Student: Which surface does this nanobody cover on its target, DNA polymerase III subunit beta from an unclassified Treponema? Here are both sequences, numbered sequentially rather than by an antibody scheme.

Target: MTLGLTEDDLRYIRDTLARFPEVERAAVFGSRAKGTHKPGSDIDLAIWGESVSFSVVAALRAALQDEGPMPYLVDVVDRSHLEHHDLAGHIDRVGMEVYRRG

Starting nanobody: QVQLAESGGGLVQPGGSLRLSCSASGGDLSLYLMGWYRQAPGKQRELVASIIGRRWGTTNYADSVKGRFTISRDNVEKRVYLEMNNLKPEDTAVYYCNAQRGGVHYWGQGTQVTVSS

Predicted structure:
């Protein structure tokens, strides 16, 4: 199981990301990327795209966490416009890419 | 199911500061898109600031308040804050705390902020 997620989970994540043309790529970070997660751990998702906005972040989080079949809580971070350099460094060091457009 | 209550409103002079607090009960605050809205008499309710995310909160601000207002959240104390600095008369409004999940909005009863000489 990649990142402690099933193939169905990963398919849902990718299909959902594909619905947002503003998102160019995405990576899982945090405990799942470090291999320190528990079965119910959150999904921490970083997304890239010049056109990513707060509304994209909010809608994507709702689609992954609230509107779909996965049992996990989801945090979404806009890495392209992130000013928090420690978090950016963490994402860059541990992030495992799960989606790339085109 | 979440219930919200605002506090910290009042009368201040232009250039002054206030800190609004929103207490939440009946839910885990970190699951919601949290926000502050305001409504001046005769105007539509407008978004002031939002915060979303469990651990890595992402914030958003109305253009009219950027650089002056800061939204923050304390998930342990179940509170959302709005720090308002350099207040202007046009900031005069009733301020509402809002929680949103799954298309459902929960509102507090509001707290009055008046900026006047």
């Amino acid at each position: 199981m990649t990142l402690g997620l099933t193939e169905d989970d990963l398919r849902y994540i990718r299909d959902t990301l594909a619905r947002f043309p503003e998102v160019e790529r995405a990576a899982v970070f945090g405990s799942r990327a470090k291999g320190t997660h528990k079965p119910g751990s959150d999904i921490d998702l970083a997304i890239w795209g010049e056109s990513v906005s707060f509304s994209v972040v909010a809608a994507l989080r709702a689609a992954l966490q609230d509107e779909g079949p996965m049992p996990y809580l989801v945090d979404v971070v806009d890495r392209s416009h992130l000013e928090h350099h420690d978090l950016a460094g963490h994402i860059d060091r541990v992030g495992m890419e799960v989606y790339r457009r085109g | 199911q979440v219930q919200l209550a605002e506090s910290g409103g009042g009368l201040v002079q232009p250039g002054g500061s206030l800190r609004l607090s929103c207490s939440a009960s009946g839910g885990d605050l970190s699951l919601y898109l949290m926000g502050w809205y305001r409504q001046a008499p005769g105007k539509q309710r407008e978004l002031v600031a939002s915060i979303i995310g469990r651990r890595w909160g992402t914030t958003n601000y109305a253009d009219s308040v950027k650089g002056r207002f800061t939204i923050s959240r304390d998930n342990v104390e179940k509170r959302v804050y709005l720090e308002m600095n350099n207040l202007k008369p046009e900031d005069t409004a009733v301020y509402y705390c809002n929680a949103q999940r799954g298309g459902v909005h929960y509102w507090g009863q509001g707290t009055q902020v008046t900026v006047s000489s």

Tutor: It covers a helical patch bearing the target's F54, A58, R61 and D66, plus strands and loops where the acidic D42, D44 and D75 sit alongside the hydrophobic F29, L73 and V77. CDR2 makes most of the contacts. All structures here are predictions, and every shift in binding is computed from them, not measured. The best design so far serves as the template for each mutant.

Student: What does L33P do in the binder's CDR1?

Tutor: It is predicted to bind far worse. L33 rests against the target's F54, and with proline no reliable complex emerges. Proline restricts the backbone and lacks an amide hydrogen, so it may distort this stretch. The starting design remains the template.

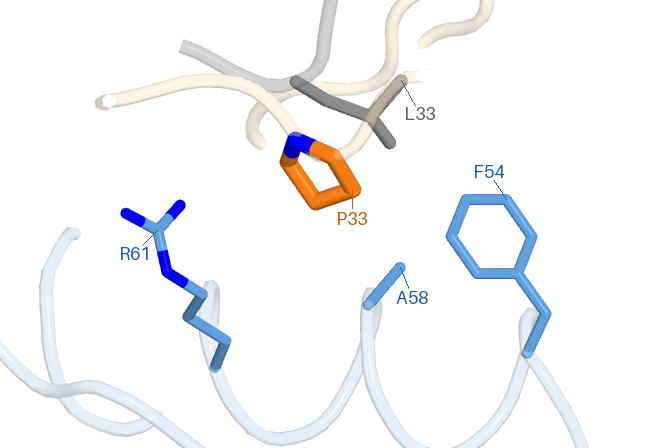
L33P near the target's F54, A58 and R61, with the old side chain gray, the new one orange and target residues blue. Each close-up shows one of several predicted models, with close polar atoms joined by dashes; the description keeps to bonds found in a majority of the models.

Student: What about S30G, R54Q and R55Y together?

Tutor: That mutant ranks far lower, and its placement is uncertain. In the template, S30 makes a backbone hydrogen bond with the target's R61, while the binder's R54 and R55 form salt bridges to D42 and D44. Removing positive charge beside those aspartates is a plausible cause, though the changes can't be separated.

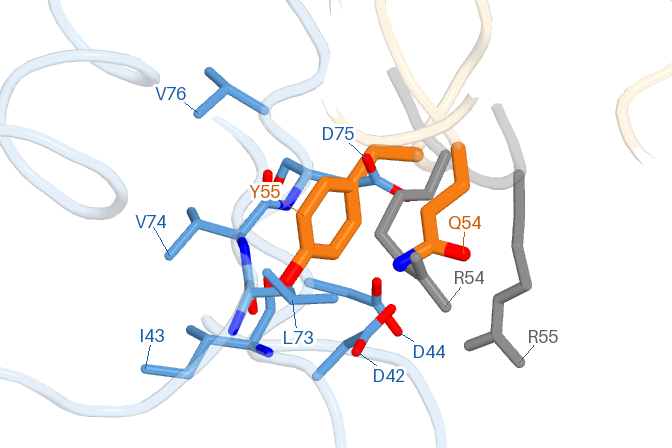
R54Q and R55Y laid onto the template's pose, near the target's D42, D44, L73 and D75.

Student: And S30T with L31G and I52M?

Tutor: The modelled interaction gets weaker. T30 loses the bond to the target's R61 and only grazes L73. G31 trades leucine's contact with L73 for backbone hydrogen bonds to R61 and Q65, and M52 adds the target's V57 to its neighbours. The binder's R54 also lies less closely against D42 and D75. The new contacts apparently don't repay the losses.

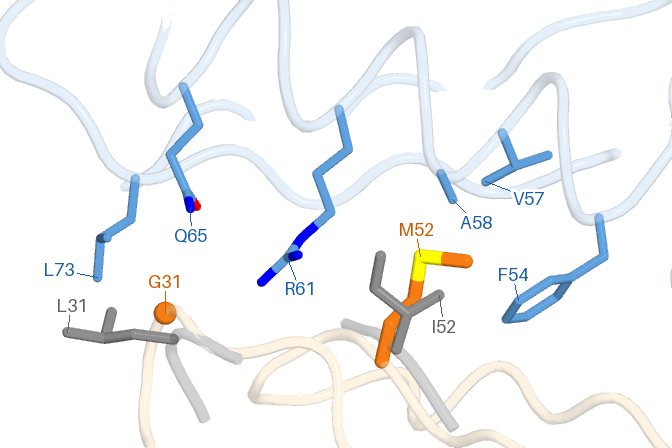
I52M and L31G with the target's F54, V57, A58, R61, Q65 and L73.

Student: How does I52Y fare alone?

Tutor: It ranks about level, so the template stays. Tyrosine keeps the target's F54 and gains V57, but leaves A58 and R61. The binder's L33 picks up A58, L47 reaches F54, and T58 moves from F54 to V77, while S30 loses its bond to R61 and R54 loosens against D42. The ring seems to be accommodated by a rearrangement with no net gain.

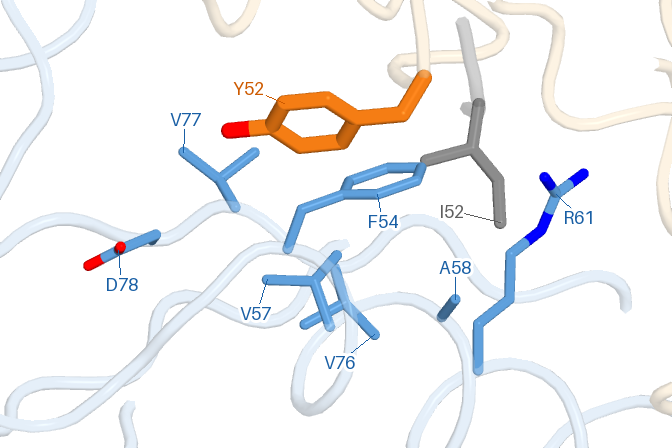
I52Y with the target's F54, V57, A58, R61 and V77.

Student: What happens with L29I, W56Y and G102R?

Tutor: This mutant scores above the template and replaces it. Y56 keeps tryptophan's contacts with the target's F29, V77 and L87, adds D44 and D75, and makes a backbone hydrogen bond with D75. In CDR3, R102 lies against the target's D66, which glycine only brushed. The binder's position 29 makes no lasting contact either way, and its R54 loses some packing against D42 and D75. Tyrosine suits a partly oily, partly polar site, and arginine an acidic one, but either or both could explain the gain.

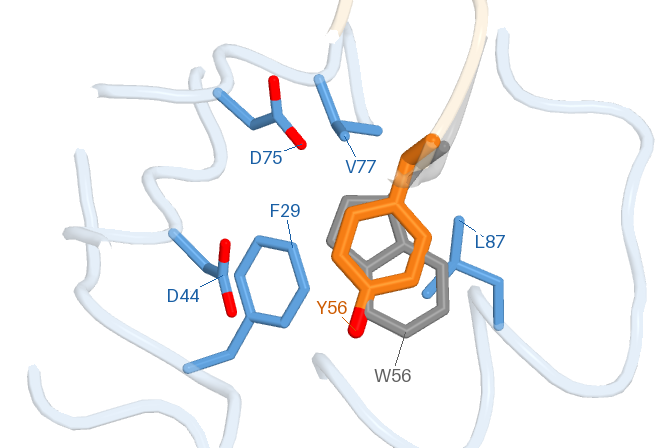
W56Y with the target's F29, D44, D75, V77 and L87.

Student: From that template, what about L33Y, R55N and R102K?

Tutor: Predicted binding is far worse. Yet Y33 touches the target's A58 as well as F54, N55 keeps the backbone bond to D75 and adds a hydrogen bond to D42, and K102 still meets D66. The contacts don't explain the drop, though lost charge at the binder's position 55 might contribute.

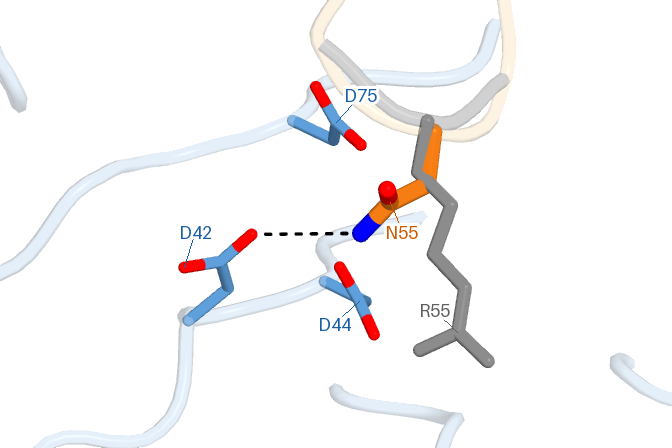
R55N with the target's D42, D44 and D75.

Student: Suppose CDR2 takes I52F, R54G and Y56S.

Tutor: It scores far below the template, with no dependable binding arrangement. Glycine removes the side chain that pairs with the target's D42, and serine removes the ring lying across F29, V77 and L87. Since tyrosine is tolerated at the binder's position 52, I suspect those losses more than the phenylalanine.

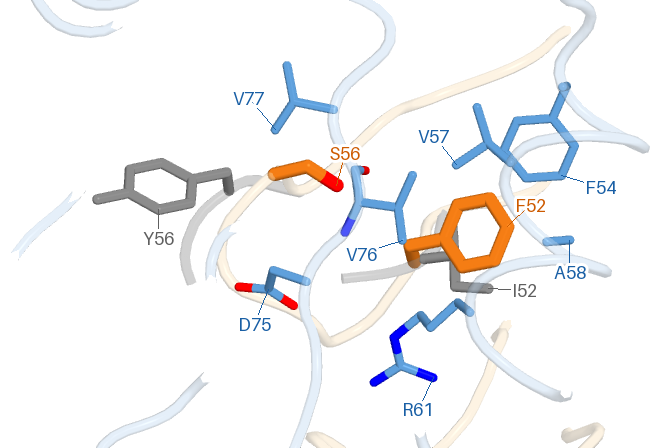
I52F and Y56S laid onto the template's pose, near the target's F54, A58, R61, D75 and V77.

Student: And L31M by itself?

Tutor: The modelled interaction is essentially unchanged, and leucine stays. Methionine touches the target's L73 just as leucine does, suggesting that either hydrophobic side chain serves here.

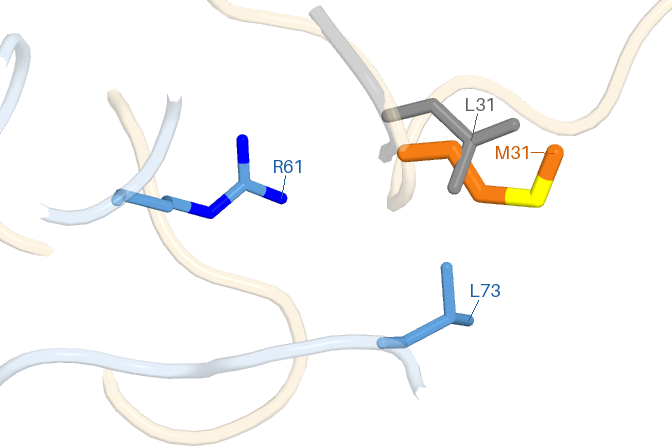
L31M with the target's R61 and L73.

Student: What do S30N, R101V and R102F do?

Tutor: Together they rank far lower. N30 no longer bonds to the target's R61, and V101 gives up both the salt bridge and the contact with D66. F102 still touches D66 but offers no charge. Stripping both arginines from beside that aspartate probably hurts, though the CDR1 change may share the blame.

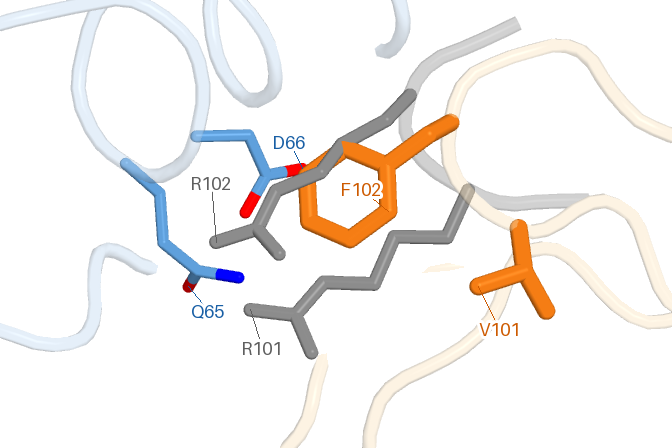
R101V and R102F with the target's Q65 and D66.

Student: How about S50R, R54A and T58A?

Tutor: The mutant is predicted to bind worse. The binder's R50 and A58 both still touch the target's F54. Its A54 keeps the backbone bond to D75 but loses the D42 salt bridge and the L73 contact, and I52 shifts from the target's R61 to V57. Arginine at 54 seems to do two jobs, pairing its charged tip with an acid and resting against a leucine, and alanine can do neither.

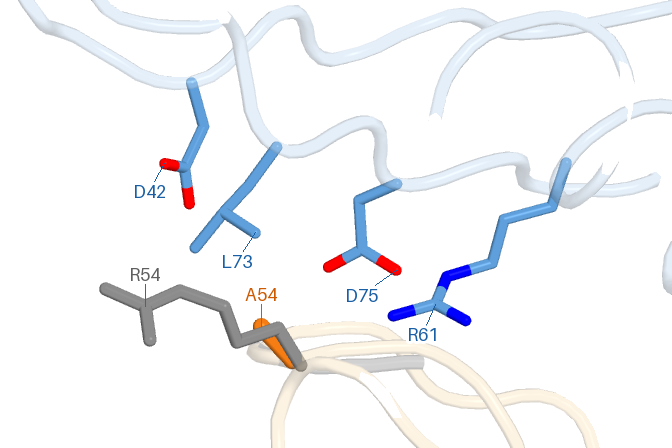
R54A with the target's D42, R61, L73 and D75.

Student: What about L31Y, R54S and T58N?

Tutor: The modelled interaction weakens. Y31 keeps the target's L73 and adds contact and a backbone hydrogen bond with Q65, while N58 stays against F54. The binder's S54 hydrogen-bonds to D42 and D75, but the salt bridge and its L73 contact are gone, and I52 again moves from R61 to V57. Neutral hydrogen bonds may be a poor substitute for that charge pair, although this mutant doesn't isolate it.

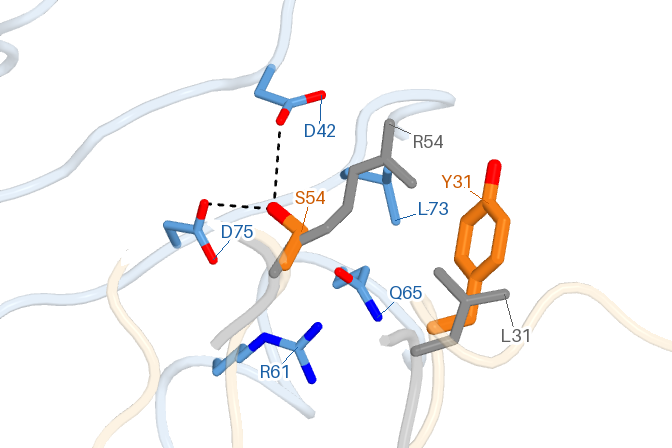
R54S and L31Y with the target's D42, R61, Q65, L73 and D75.

Student: And R55N, Y56L and R101H?

Tutor: That combination scores far below the template and yields no trustworthy pose. It removes a positive charge near the target's D75, the aromatic ring over F29 and V77, and the arginine paired with D66, which a mostly neutral histidine is unlikely to replace. Any of these could matter.

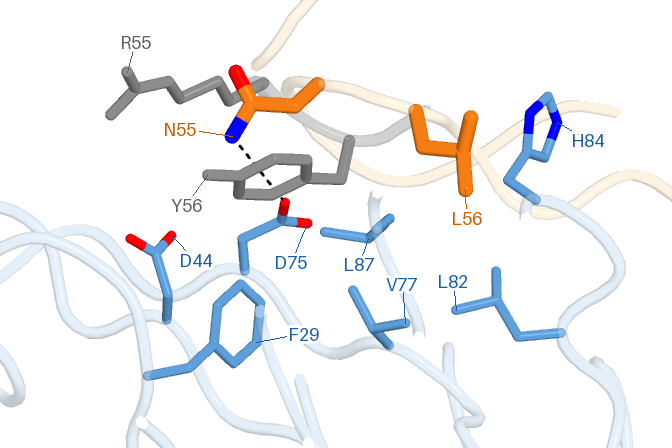
Y56L and R55N with the target's F29, D44, D75, V77 and L87.

Student: What does I52E do alone?

Tutor: It ranks far lower, and the binder has no clear placement. I52 nestles against the target's F54, A58 and R61. Glutamate might seem a partner for R61, but burying a charge in this largely nonpolar spot probably costs more than any pairing returns.

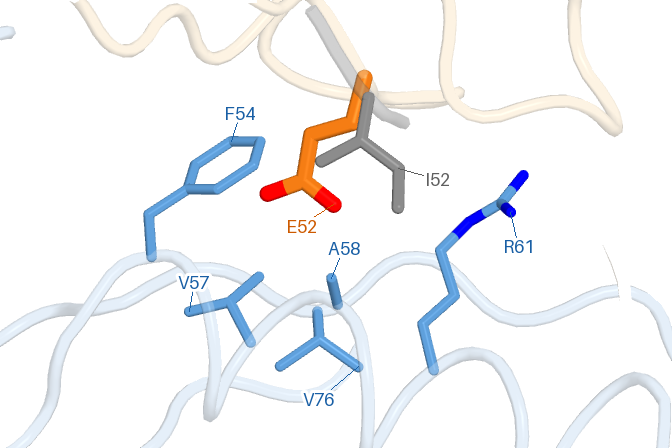
I52E laid onto the template's pose, near the target's F54, V57, A58 and R61.

Student: How do R55K, Q100K and H105N fare?

Tutor: The modelled interaction gets stronger, and this becomes the template. K55 keeps the backbone bond to the target's D75, while the binder's positions 100 and 105 make no steady contact before or after. The contacts leave the gain unexplained. Lysine preserves the charge at 55, and K100 adds another, which may suit this acidic surface from a distance.

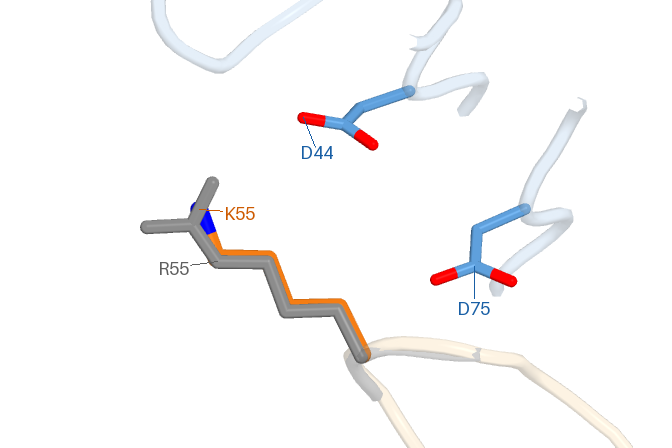
R55K with the target's D44 and D75.

Student: What about I52V on that template?

Tutor: It is predicted to bind better and is carried forward. Valine keeps the target's F54 and R61 but lets go of A58, and the binder's K55 now touches D42. Trimming one carbon may let the loop settle while staying nonpolar. Size alone isn't the rule, given that tyrosine ranks level with isoleucine in the starting design.

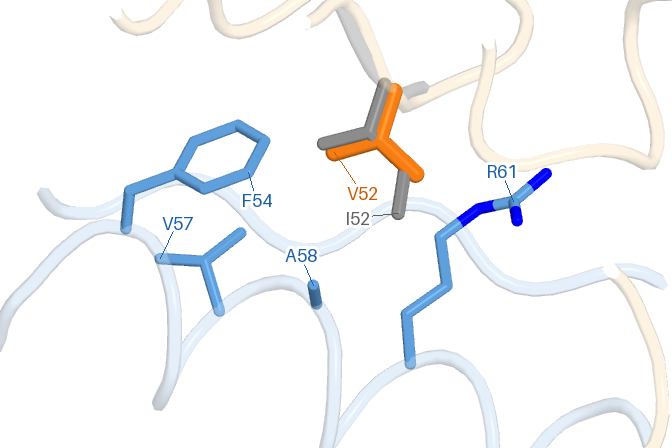
I52V with the target's F54, V57, A58 and R61.

Student: And G57P in the binder's CDR2?

Tutor: This one ranks higher and becomes the template. Neither glycine nor proline holds a steady contact with the target, and K55 loses its touch on D42, so the contacts don't account for it. Proline may stiffen the loop in a shape that fits.

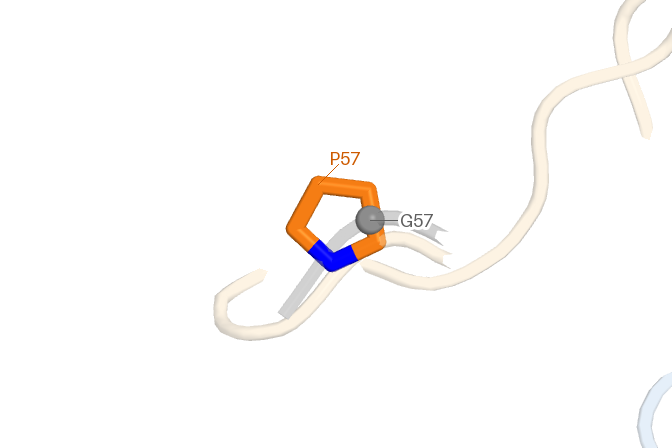
G57P, with no target residue close enough to be drawn.

Student: What does S50W do?

Tutor: It scores below the template. Tryptophan touches the target's F54, as serine does, and gains no other partner. The binder's L33, V52, T58 and N60 already surround that ring, so a large side chain may crowd it. That would also fit the earlier mutant containing S50R.

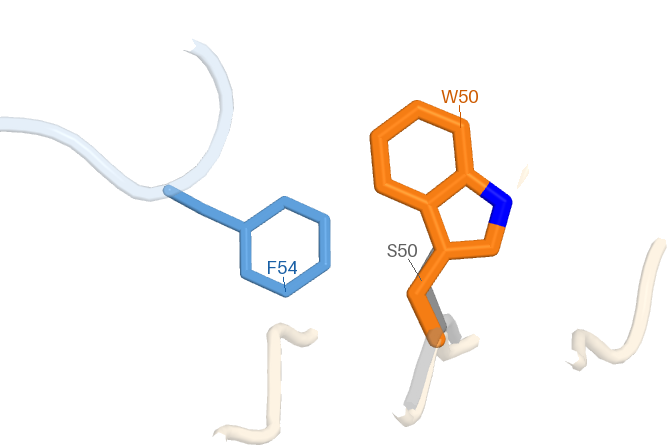
S50W with the target's F54.

Student: How about G53L, R54Y and R102N?

Tutor: The mutant is predicted to bind far worse, with no credible pose. Leucine adds bulk where the binder's G53 skims the target's R61 and D75, and the other changes remove the arginines facing D42 and D66. Crowding and lost charge are both plausible causes.

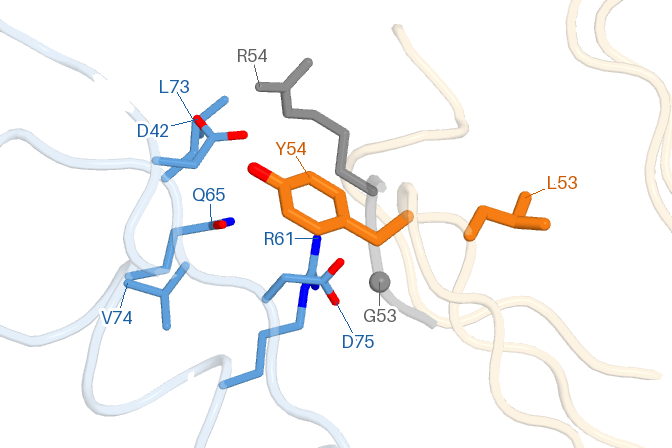
R54Y and G53L laid onto the template's pose, near the target's D42, R61, L73 and D75.

Student: So which design is best overall?

Tutor: The one carrying L29I, I52V, R55K, W56Y, G57P, Q100K, G102R and H105N. It ranks far above the start and its interface is predicted with confidence, though whether it really binds is unknown.

Its sequence: QVQLAESGGGLVQPGGSLRLSCSASGGDISLYLMGWYRQAPGKQRELVASIVGRKYPTTNYADSVKGRFTISRDNVEKRVYLEMNNLKPEDTAVYYCNAKRRGVNYWGQGTQVTVSS

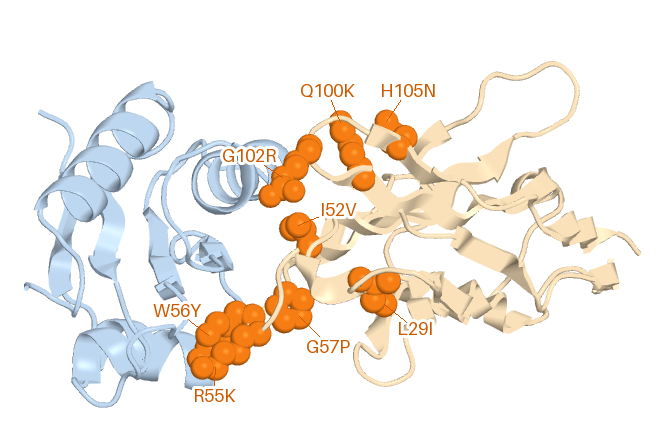
The whole final complex, with the target pale blue, the binder pale orange and side chains that differ from the start as orange spheres.

Student: What does this target want from a binder?

Tutor: The predictions favor positive charge facing its aspartates: the binder's R54 at D42, lysine or arginine at 55 near D75, and R101 and R102 at D66. They favor an aromatic residue at 56, tyrosine in the best design, across the target's F29, V77 and L87. Backbone hydrogen bonds tie the binder's positions 54 to 56 to D75, and S30 to R61. Much of this evidence comes from combined changes, so individual contributions remain uncertain.

Single changes give clearer guidance. Around the target's F54, the predictions favor valine at the binder's position 52 and a small serine at 50. Leucine or methionine at 31 suits the target's L73, and proline is favored at the binder's position 57. They argue against proline at 33, an acid at 52 and tryptophan at 50, and every mutant that removes the positive charge at 54, 55 or 101 ranks lower.